Researcher: The target is a MarR family transcriptional regulator from Pyrodictiaceae, and the binder is an antibody Fv.

Target sequence: MFFKTKTWRNLPLEYLILEELERRGGRARDSELYEAISGQTSATFAELLKALMKLEMQGLVEVIVVKEDVREVRLARQTR

Starting design: VH: EVQLVESGGGLVQPGGSLRLSCAASGFTLLFSKIHWVRQAPGKGLEWVGLILDILGFTIYDPKFQDRATISADNSKNTAYLQMNSLRAEDTAVYYCARYKGLKFDYWGQGTLVTVSS VL: DIQMTQSPSSLSASVGDRVTITCRASRDIKKYLNWYQQKPGKAPKVLIYYANKLHEGVPSRFSGSGSGTDYTLTISSLQPEDFATYYCLQHVGAILTFGQGTKVEIK

Backbone model:
Amino acid sequence: MFFKTKTWRNLPLEYLILEELERRGGRARDSELYEAISGQTSATFAELLKALMKLEMQGLVEVIVVKEDVREVRLARQTR
Amino acid sequence: EVQLVESGGGLVQPGGSLRLSCAASGFTLLFSKIHWVRQAPGKGLEWVGLILDILGFTIYDPKFQDRATISADNSKNTAYLQMNSLRAEDTAVYYCARYKGLKFDYWGQGTLVTVSS
Amino acid sequence: DIQMTQSPSSLSASVGDRVTITCRASRDIKKYLNWYQQKPGKAPKVLIYYANKLHEGVPSRFSGSGSGTDYTLTISSLQPEDFATYYCLQHVGAILTFGQGTKVEIK
């Protein structure tokens, strides 16, 4: 088993989340964000969720529980 | 309408300093990725750096790291590029641009900085 | 850092010609590549983003292709208003790099 290669994008996880949401038109499932970002950084899914909570506290995203363990993340209106 | 307007260019002596402004309208700069790009006369585009003010990010091309500072004033919806220790090779038109949706979607018209003795 | 090599540096072509401009990155940039057009005295404007997506309002004669390290801008039928300098941009990492530009002159 190999370690995941060092990320080729030396960018903060919060930045990558916002960029990916913009690429998708402003919304995505948490699993979709992780899938898209995991090839760009060594962040874990737990670290992604922590970053999403930080972004929501700052008013940059909204995190909506769709069902158990499934979340939809949306860019906040003021960042669109 | 989204608009970016650069100002603060002009003639400076070598070794001098200059602060350029990028006034934004039609969107909130605090939440936006604002980049500075310059172009020497007859030459190509050169990326200087970026700010995403709400997250406290500033990133610079290493060649400018020790003499450039990008900042913002949310109350004026304006970003700034401070350049110190100016040299003749810093003569360029300086643009600010908004990065959104994987592209620079809006640019200002640029402000000319001339560094000459 | 990532080097971007753009070719050719300049070209002359006739109205109606197919024009191809290439950019090569020193490493895989994962389609994080834009194409910009700049006319004299004006700011650049984006034509193509994410290697092959056409920006709103850009004529369909412009197209982009490529992946990995090799990317191409194609103008399928050159028009007089396409006289300009074209730049590629990689934005895969924290430091962004433009190609050196391609000046397109119309005979």

How does this design sit?

Modeller: Every structure and outcome here is computed, and none comes from an assay. Numbering is sequential along each chain; H: marks the heavy chain, L: the light, and target residues have no prefix. CDR-H2 lies against P12, E14, Y15 and L60. H:K33 forms a salt bridge with E22, CDR-H3 meets E19, E22 and R23, and the light chain covers W8, R9 and L11. The starting design is our baseline until a mutant outscores it.

Researcher: What does L:A94->L do? That CDR-L3 alanine rests against L11.

Modeller: The mutant scores below the baseline. Leucine might seem a natural partner for L11, but the complex has no reliable pose, so contacts cannot explain the loss.

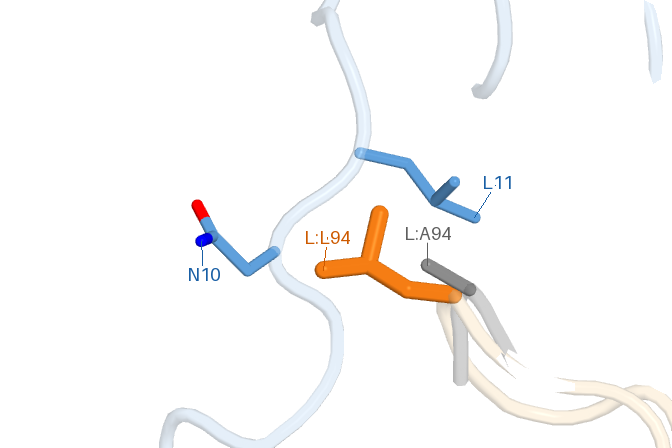
L:A94->L beside N10 and L11, with the old side chain gray, the new one orange and target residues blue. Throughout, dashed lines are the polar contacts of just the one model drawn; some don't hold up in repeat predictions, and the text doesn't count them.

Researcher: Take H:L55->G, H:F57->Y, L:Y32->H and L:H91->R together. In CDR-H2, H:L55 touches E14 and H:F57 touches P12 and Y15. L:Y32 leans on R9, to which the L:H91 backbone hydrogen-bonds.

Modeller: Predicted binding is far weaker, and the placement becomes uncertain. Glycine removes a packing side chain and arginine brings positive charge near R9. Either might hurt, but the substitutions cannot be separated.

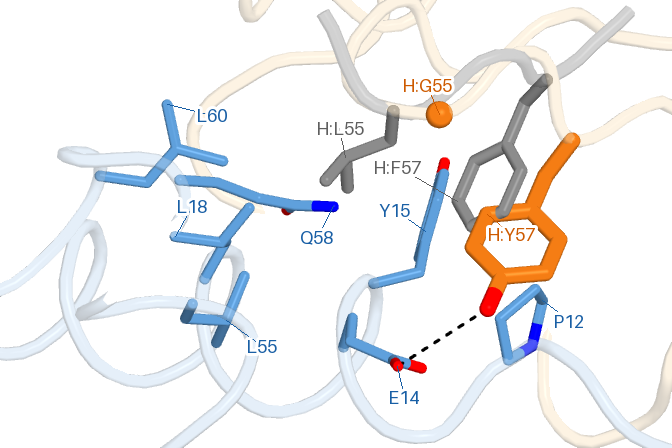
H:F57->Y and H:L55->G, with the target's P12, E14, Y15, L18 and L60.

Researcher: And L:A94->V, at the alanine touching L11?

Modeller: It scores below the baseline, again without a dependable pose. Simply enlarging the aliphatic side chain appears not to help here, though the cause is unclear.

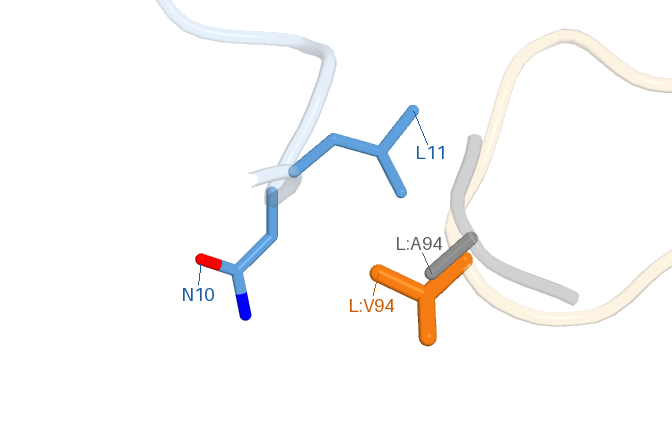
L:A94->V next to N10 and L11.

Researcher: In CDR-H3, the H:G101 backbone hydrogen-bonds to E22. What about H:G101->D?

Modeller: The score is essentially unchanged. The backbone bond survives, while the new carboxylate sits near the like-charged E22. The contact evidently does not require glycine, but aspartate offers no advantage, so glycine stays.

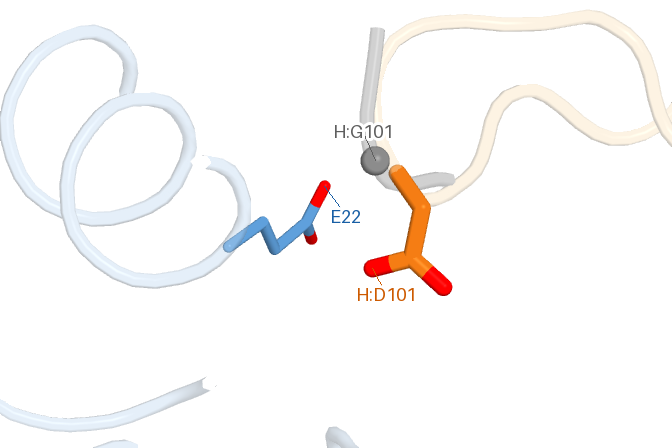
H:G101->D with E22.

Researcher: H:F31, in CDR-H1, contacts L60, Q78 and T79. How does H:F31->W fare?

Modeller: It comes out level with the baseline. Tryptophan meets the same residues, so its larger ring probably finds nothing more to grip. Phenylalanine remains.

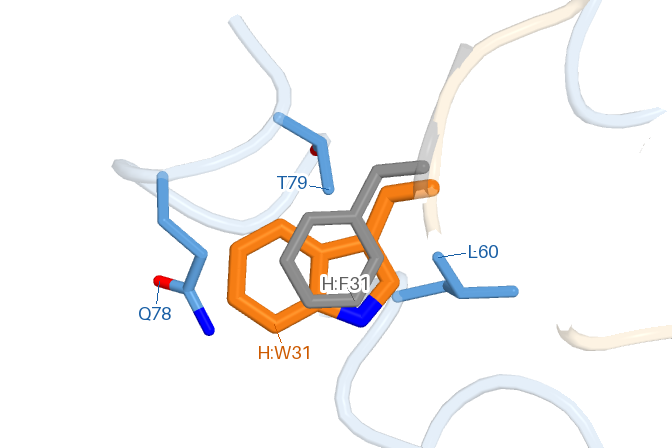
H:F31->W among L60, Q78 and T79.

Researcher: What about H:F57->V alone, replacing the ring against P12 and Y15?

Modeller: Predicted binding is far stronger, and this becomes the baseline. Valine keeps both partners, and the pose shifts. H:L52 and H:L55 now reach Y15, and H:I59 reaches L11. Meanwhile H:L102 loses E19, L:K30 loses W8, and L:H91 loses its bond to R9. The smaller side chain probably lets CDR-H2 settle around Y15, surrounding its ring with nonpolar groups.

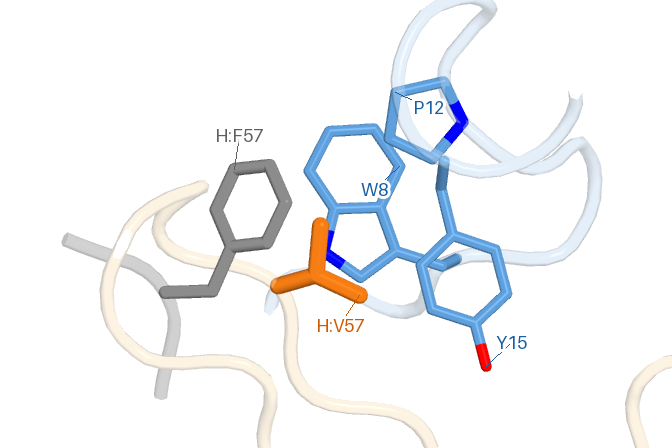
H:F57->V with W8, P12 and Y15.

Researcher: Now combine H:F31->Y, H:I54->M, H:L55->M and H:G56->V. In this baseline H:F31 touches L60 and Q78, H:I54 touches L60, and H:L55 meets E14, Y15 and L18. H:G56 has no lasting contact.

Modeller: This mutant falls far below the baseline. The pose moves, H:Y31 loses L60 and H:M55 loses Y15. H:M54 keeps L60, and H:V56 finds no steady partner. Poorer hydrophobic packing is a plausible cause, as is valine straining a turn that suited glycine, but no substitution is isolated.

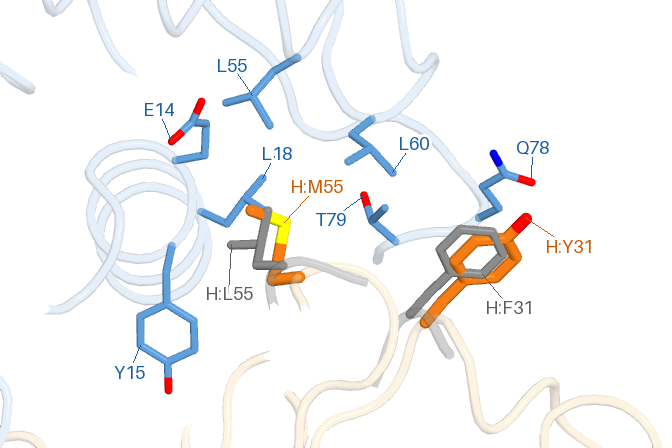
H:L55->M and H:F31->Y, with E14, Y15, L18, L60 and Q78.

Researcher: L:L96, in CDR-L3, has no consistent contact with the target. What happens with L:L96->Y?

Modeller: It scores about the same and is not kept. Tyrosine only grazes E19, probably too lightly to matter.

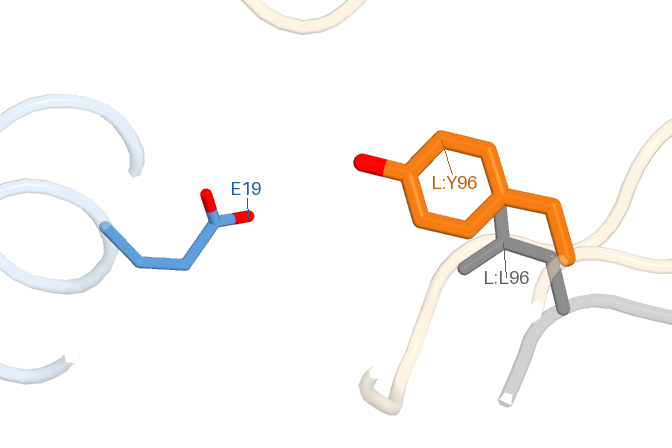
L:L96->Y near E19.

Researcher: H:S32, in CDR-H1, also lacks a steady partner. And H:S32->H?

Modeller: That scores above the baseline and replaces it. Histidine lies against Q78, while H:K100 loses its packing with R80. The ring plausibly spans a gap that serine was too short to cross.

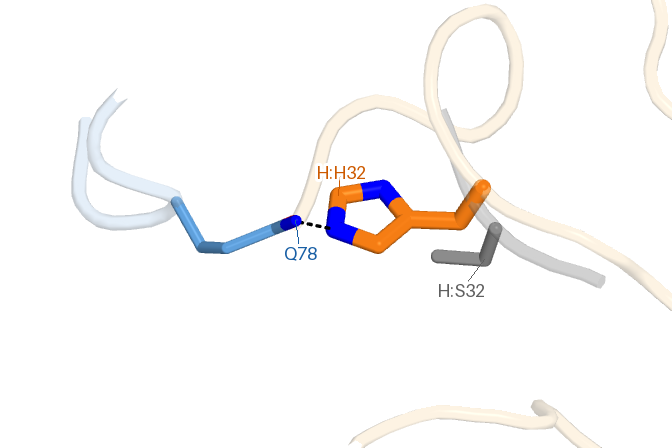
H:S32->H beside Q78.

Researcher: Consider H:Y99->W, L:Y32->F, L:V92->E and L:A94->Y. Here H:Y99 hydrogen-bonds to E19, L:Y32 rests against R23, the L:V92 backbone bonds to R23, and L:A94 just brushes L11.

Modeller: Predicted binding is stronger, so all four enter the baseline. H:W99 hydrogen-bonds to E22 instead, while L:F32 and L:E92 preserve the R23 contacts. L:Y94 nestles among W8, L11, Y15, L16, E19 and Q40, and hydrogen-bonds to Q40. A ring with a polar tip suits such a largely nonpolar hollow with a polar edge. That may explain the gain, but tyrosine arrives with other substitutions, and on a different baseline from the leucine and valine mutants.

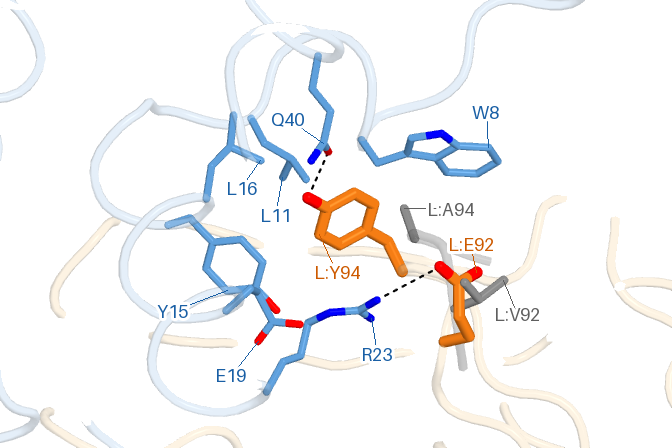
L:A94->Y and L:V92->E, with W8, L11, Y15, L16, E19, R23 and Q40.

Researcher: What of H:F27->Y, H:L55->N, H:T58->L and L:Y94->F? H:F27 makes no regular contact, H:L55 touches E14 and Y15, H:T58 skims T7, and L:Y94 occupies that hollow, bonded to Q40.

Modeller: The combination scores far below the baseline and yields no trustworthy pose. Phenylalanine lacks the hydroxyl for Q40, and asparagine puts a polar group where leucine meets Y15. Both are suspects, but neither is tested alone.

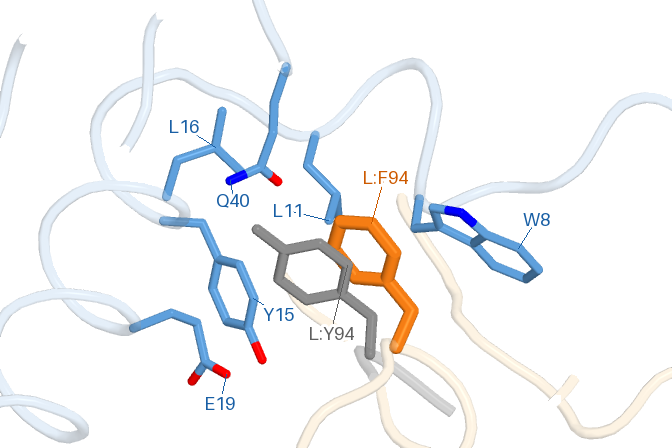
L:Y94->F laid onto the baseline's pose, with W8, L11, Y15, L16, E19 and Q40.

Researcher: H:L102, in CDR-H3, lies against E22 and bonds to it through the backbone. What does H:L102->H give?

Modeller: Weaker predicted binding. Histidine retains that bond, adds one to the E22 backbone and touches R23. However, the packing against E22 goes, as does the bond from H:G101. The new contacts apparently fail to make up for disturbing the loop's hold on E22.

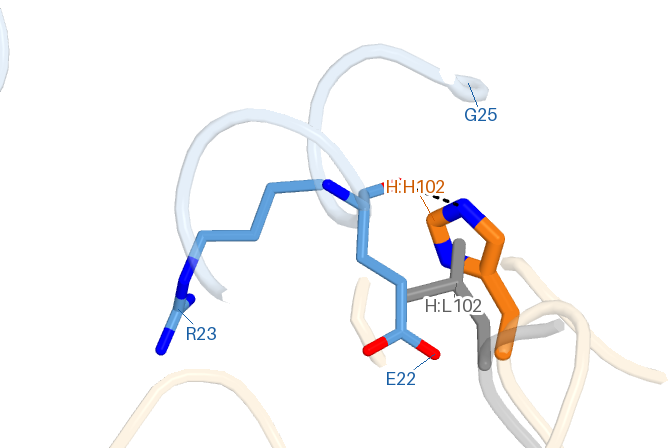
H:L102->H with E22, R23 and G25.

Researcher: Suppose we reverse one substitution with L:E92->V. The glutamate's backbone bonds to R23.

Modeller: There is no appreciable change, and the baseline keeps glutamate. Valine makes the same backbone bond, which suggests that the charge contributes little and that L:V92->E was not the source of the earlier gain.

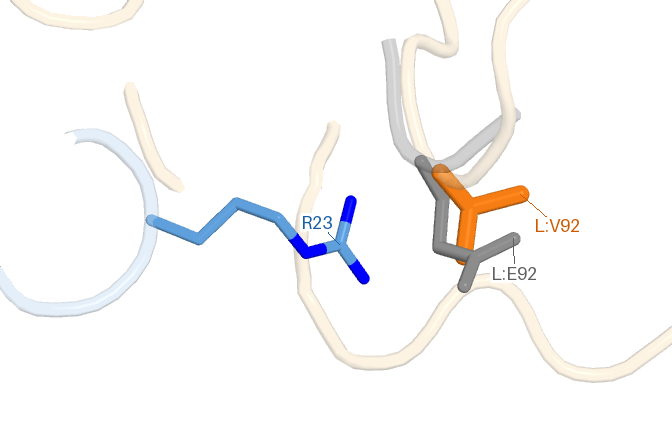
L:E92->V beside R23.

Researcher: H:I54, in CDR-H2, sits against Q58 and L60. How about H:I54->F?

Modeller: Predicted binding is much weaker. The ring keeps L60, leaves Q58 and reaches the target's L18 and L55, while H:F31 gains L60. These hydrophobic contacts look attractive and do not explain the drop. Perhaps isoleucine's compact, branched shape fits the site better.

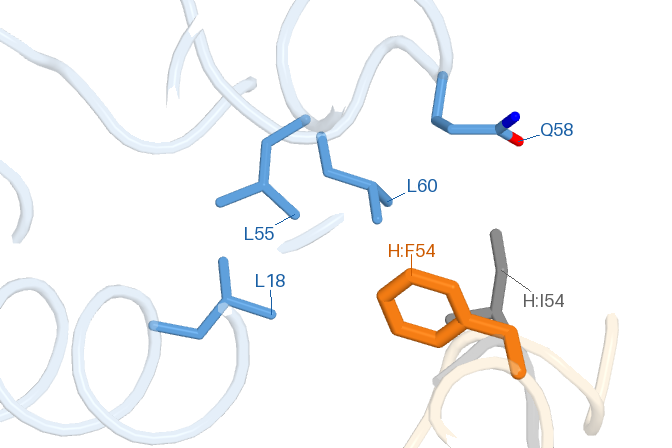
H:I54->F among the target's L18, L55, Q58 and L60.

Researcher: Take H:T28->W, H:L55->N, H:W99->G and H:L102->H. H:T28 has no stable contact, H:L55 meets E14 and Y15, and both H:W99 and H:L102 hydrogen-bond to E22.

Modeller: The score lands far below the baseline, with the binding mode unresolved. Glycine cannot supply tryptophan's side-chain bond, and H:L102->H is unfavorable by itself. Every mutant replacing H:L55 has fared much worse, which hints that this leucine matters, though other substitutions always accompany the change.

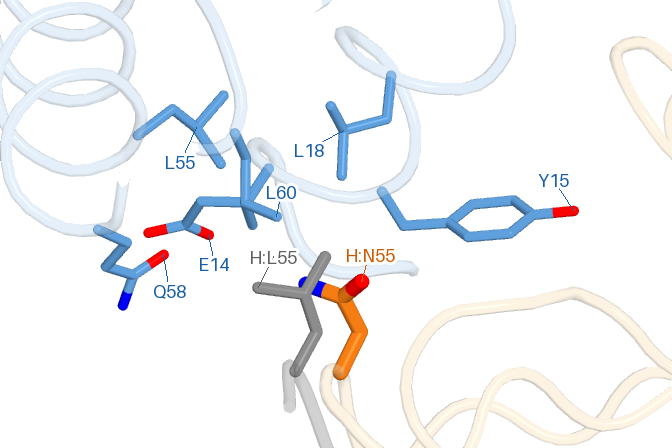
H:L55->N with the target's E14, Y15, L18, L55, Q58 and L60.

Researcher: And H:L50->K, H:L52->Y, H:I59->L and H:L102->I? In CDR-H2, H:L50 lightly touches Y15, H:L52 presses against it, and H:I59 meets L11 and Y15. H:L102 holds E22.

Modeller: This one scores below the baseline. H:K50 hydrogen-bonds to Y15, H:Y52 touches Y15 and L18, H:L59 trades Y15 for W8, and H:I102 moves to R23. H:K33 loses Y15, and positions H:99, H:101 and H:102 all lose their bonds to E22. That loosened grip is a likely cause, echoing H:L102->H, but the blame cannot be assigned to one substitution.

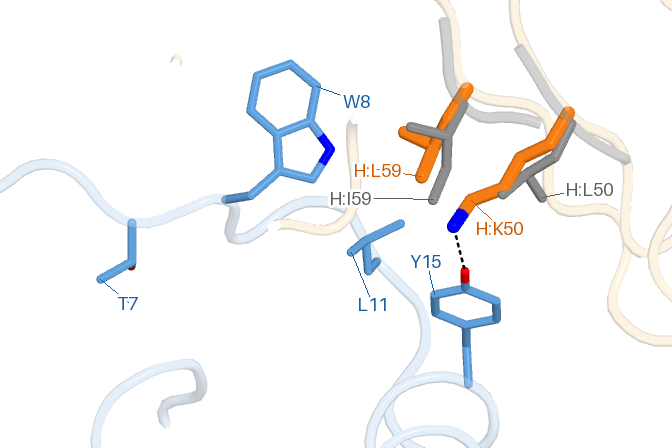
H:I59->L and H:L50->K, with T7, W8, L11 and Y15.

Researcher: Which design is best overall?

Modeller: The current baseline, carrying H:S32->H, H:F57->V, H:Y99->W, L:Y32->F, L:V92->E and L:A94->Y. It scores far above the start, and its interface is predicted with confidence.

Final design: VH: EVQLVESGGGLVQPGGSLRLSCAASGFTLLFHKIHWVRQAPGKGLEWVGLILDILGVTIYDPKFQDRATISADNSKNTAYLQMNSLRAEDTAVYYCARWKGLKFDYWGQGTLVTVSS VL: DIQMTQSPSSLSASVGDRVTITCRASRDIKKFLNWYQQKPGKAPKVLIYYANKLHEGVPSRFSGSGSGTDYTLTISSLQPEDFATYYCLQHEGYILTFGQGTKVEIK

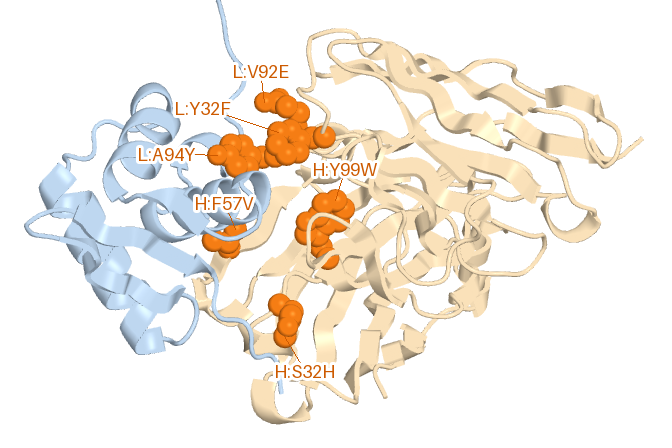
The whole final complex, with the target pale blue, the binder pale orange and side chains that differ from the start as orange spheres.

Researcher: So what does this target want from a binder?

Modeller: The predictions favor aliphatic side chains around Y15: leucines at H:52 and H:55, isoleucine at H:59, and valine rather than phenylalanine at H:57, the clearest single gain. Isoleucine suits H:54, against Q58 and L60, and histidine improves on serine at H:32.

The acidic patch is met by H:K33, forming salt bridges with E19 and E22, and by hydrogen bonds to E22 from H:W99 and the backbones of H:G101 and H:L102. On the light chain, the favored design puts tyrosine at L:94, between W8, Y15 and Q40, although its individual contribution is unproven. L:I95 touches W8, L:F32 and the L:92 backbone hold R23, and L:D1 pairs with K6.

The predictions argue against phenylalanine at H:54, histidine at H:102 and, at least in the starting pose, leucine or valine at L:94. Replacing H:L55 or loosening the hold on E22 looks risky. Extra bulk at H:31 or L:96, or negative charge at H:101 or L:92, brings no predicted benefit.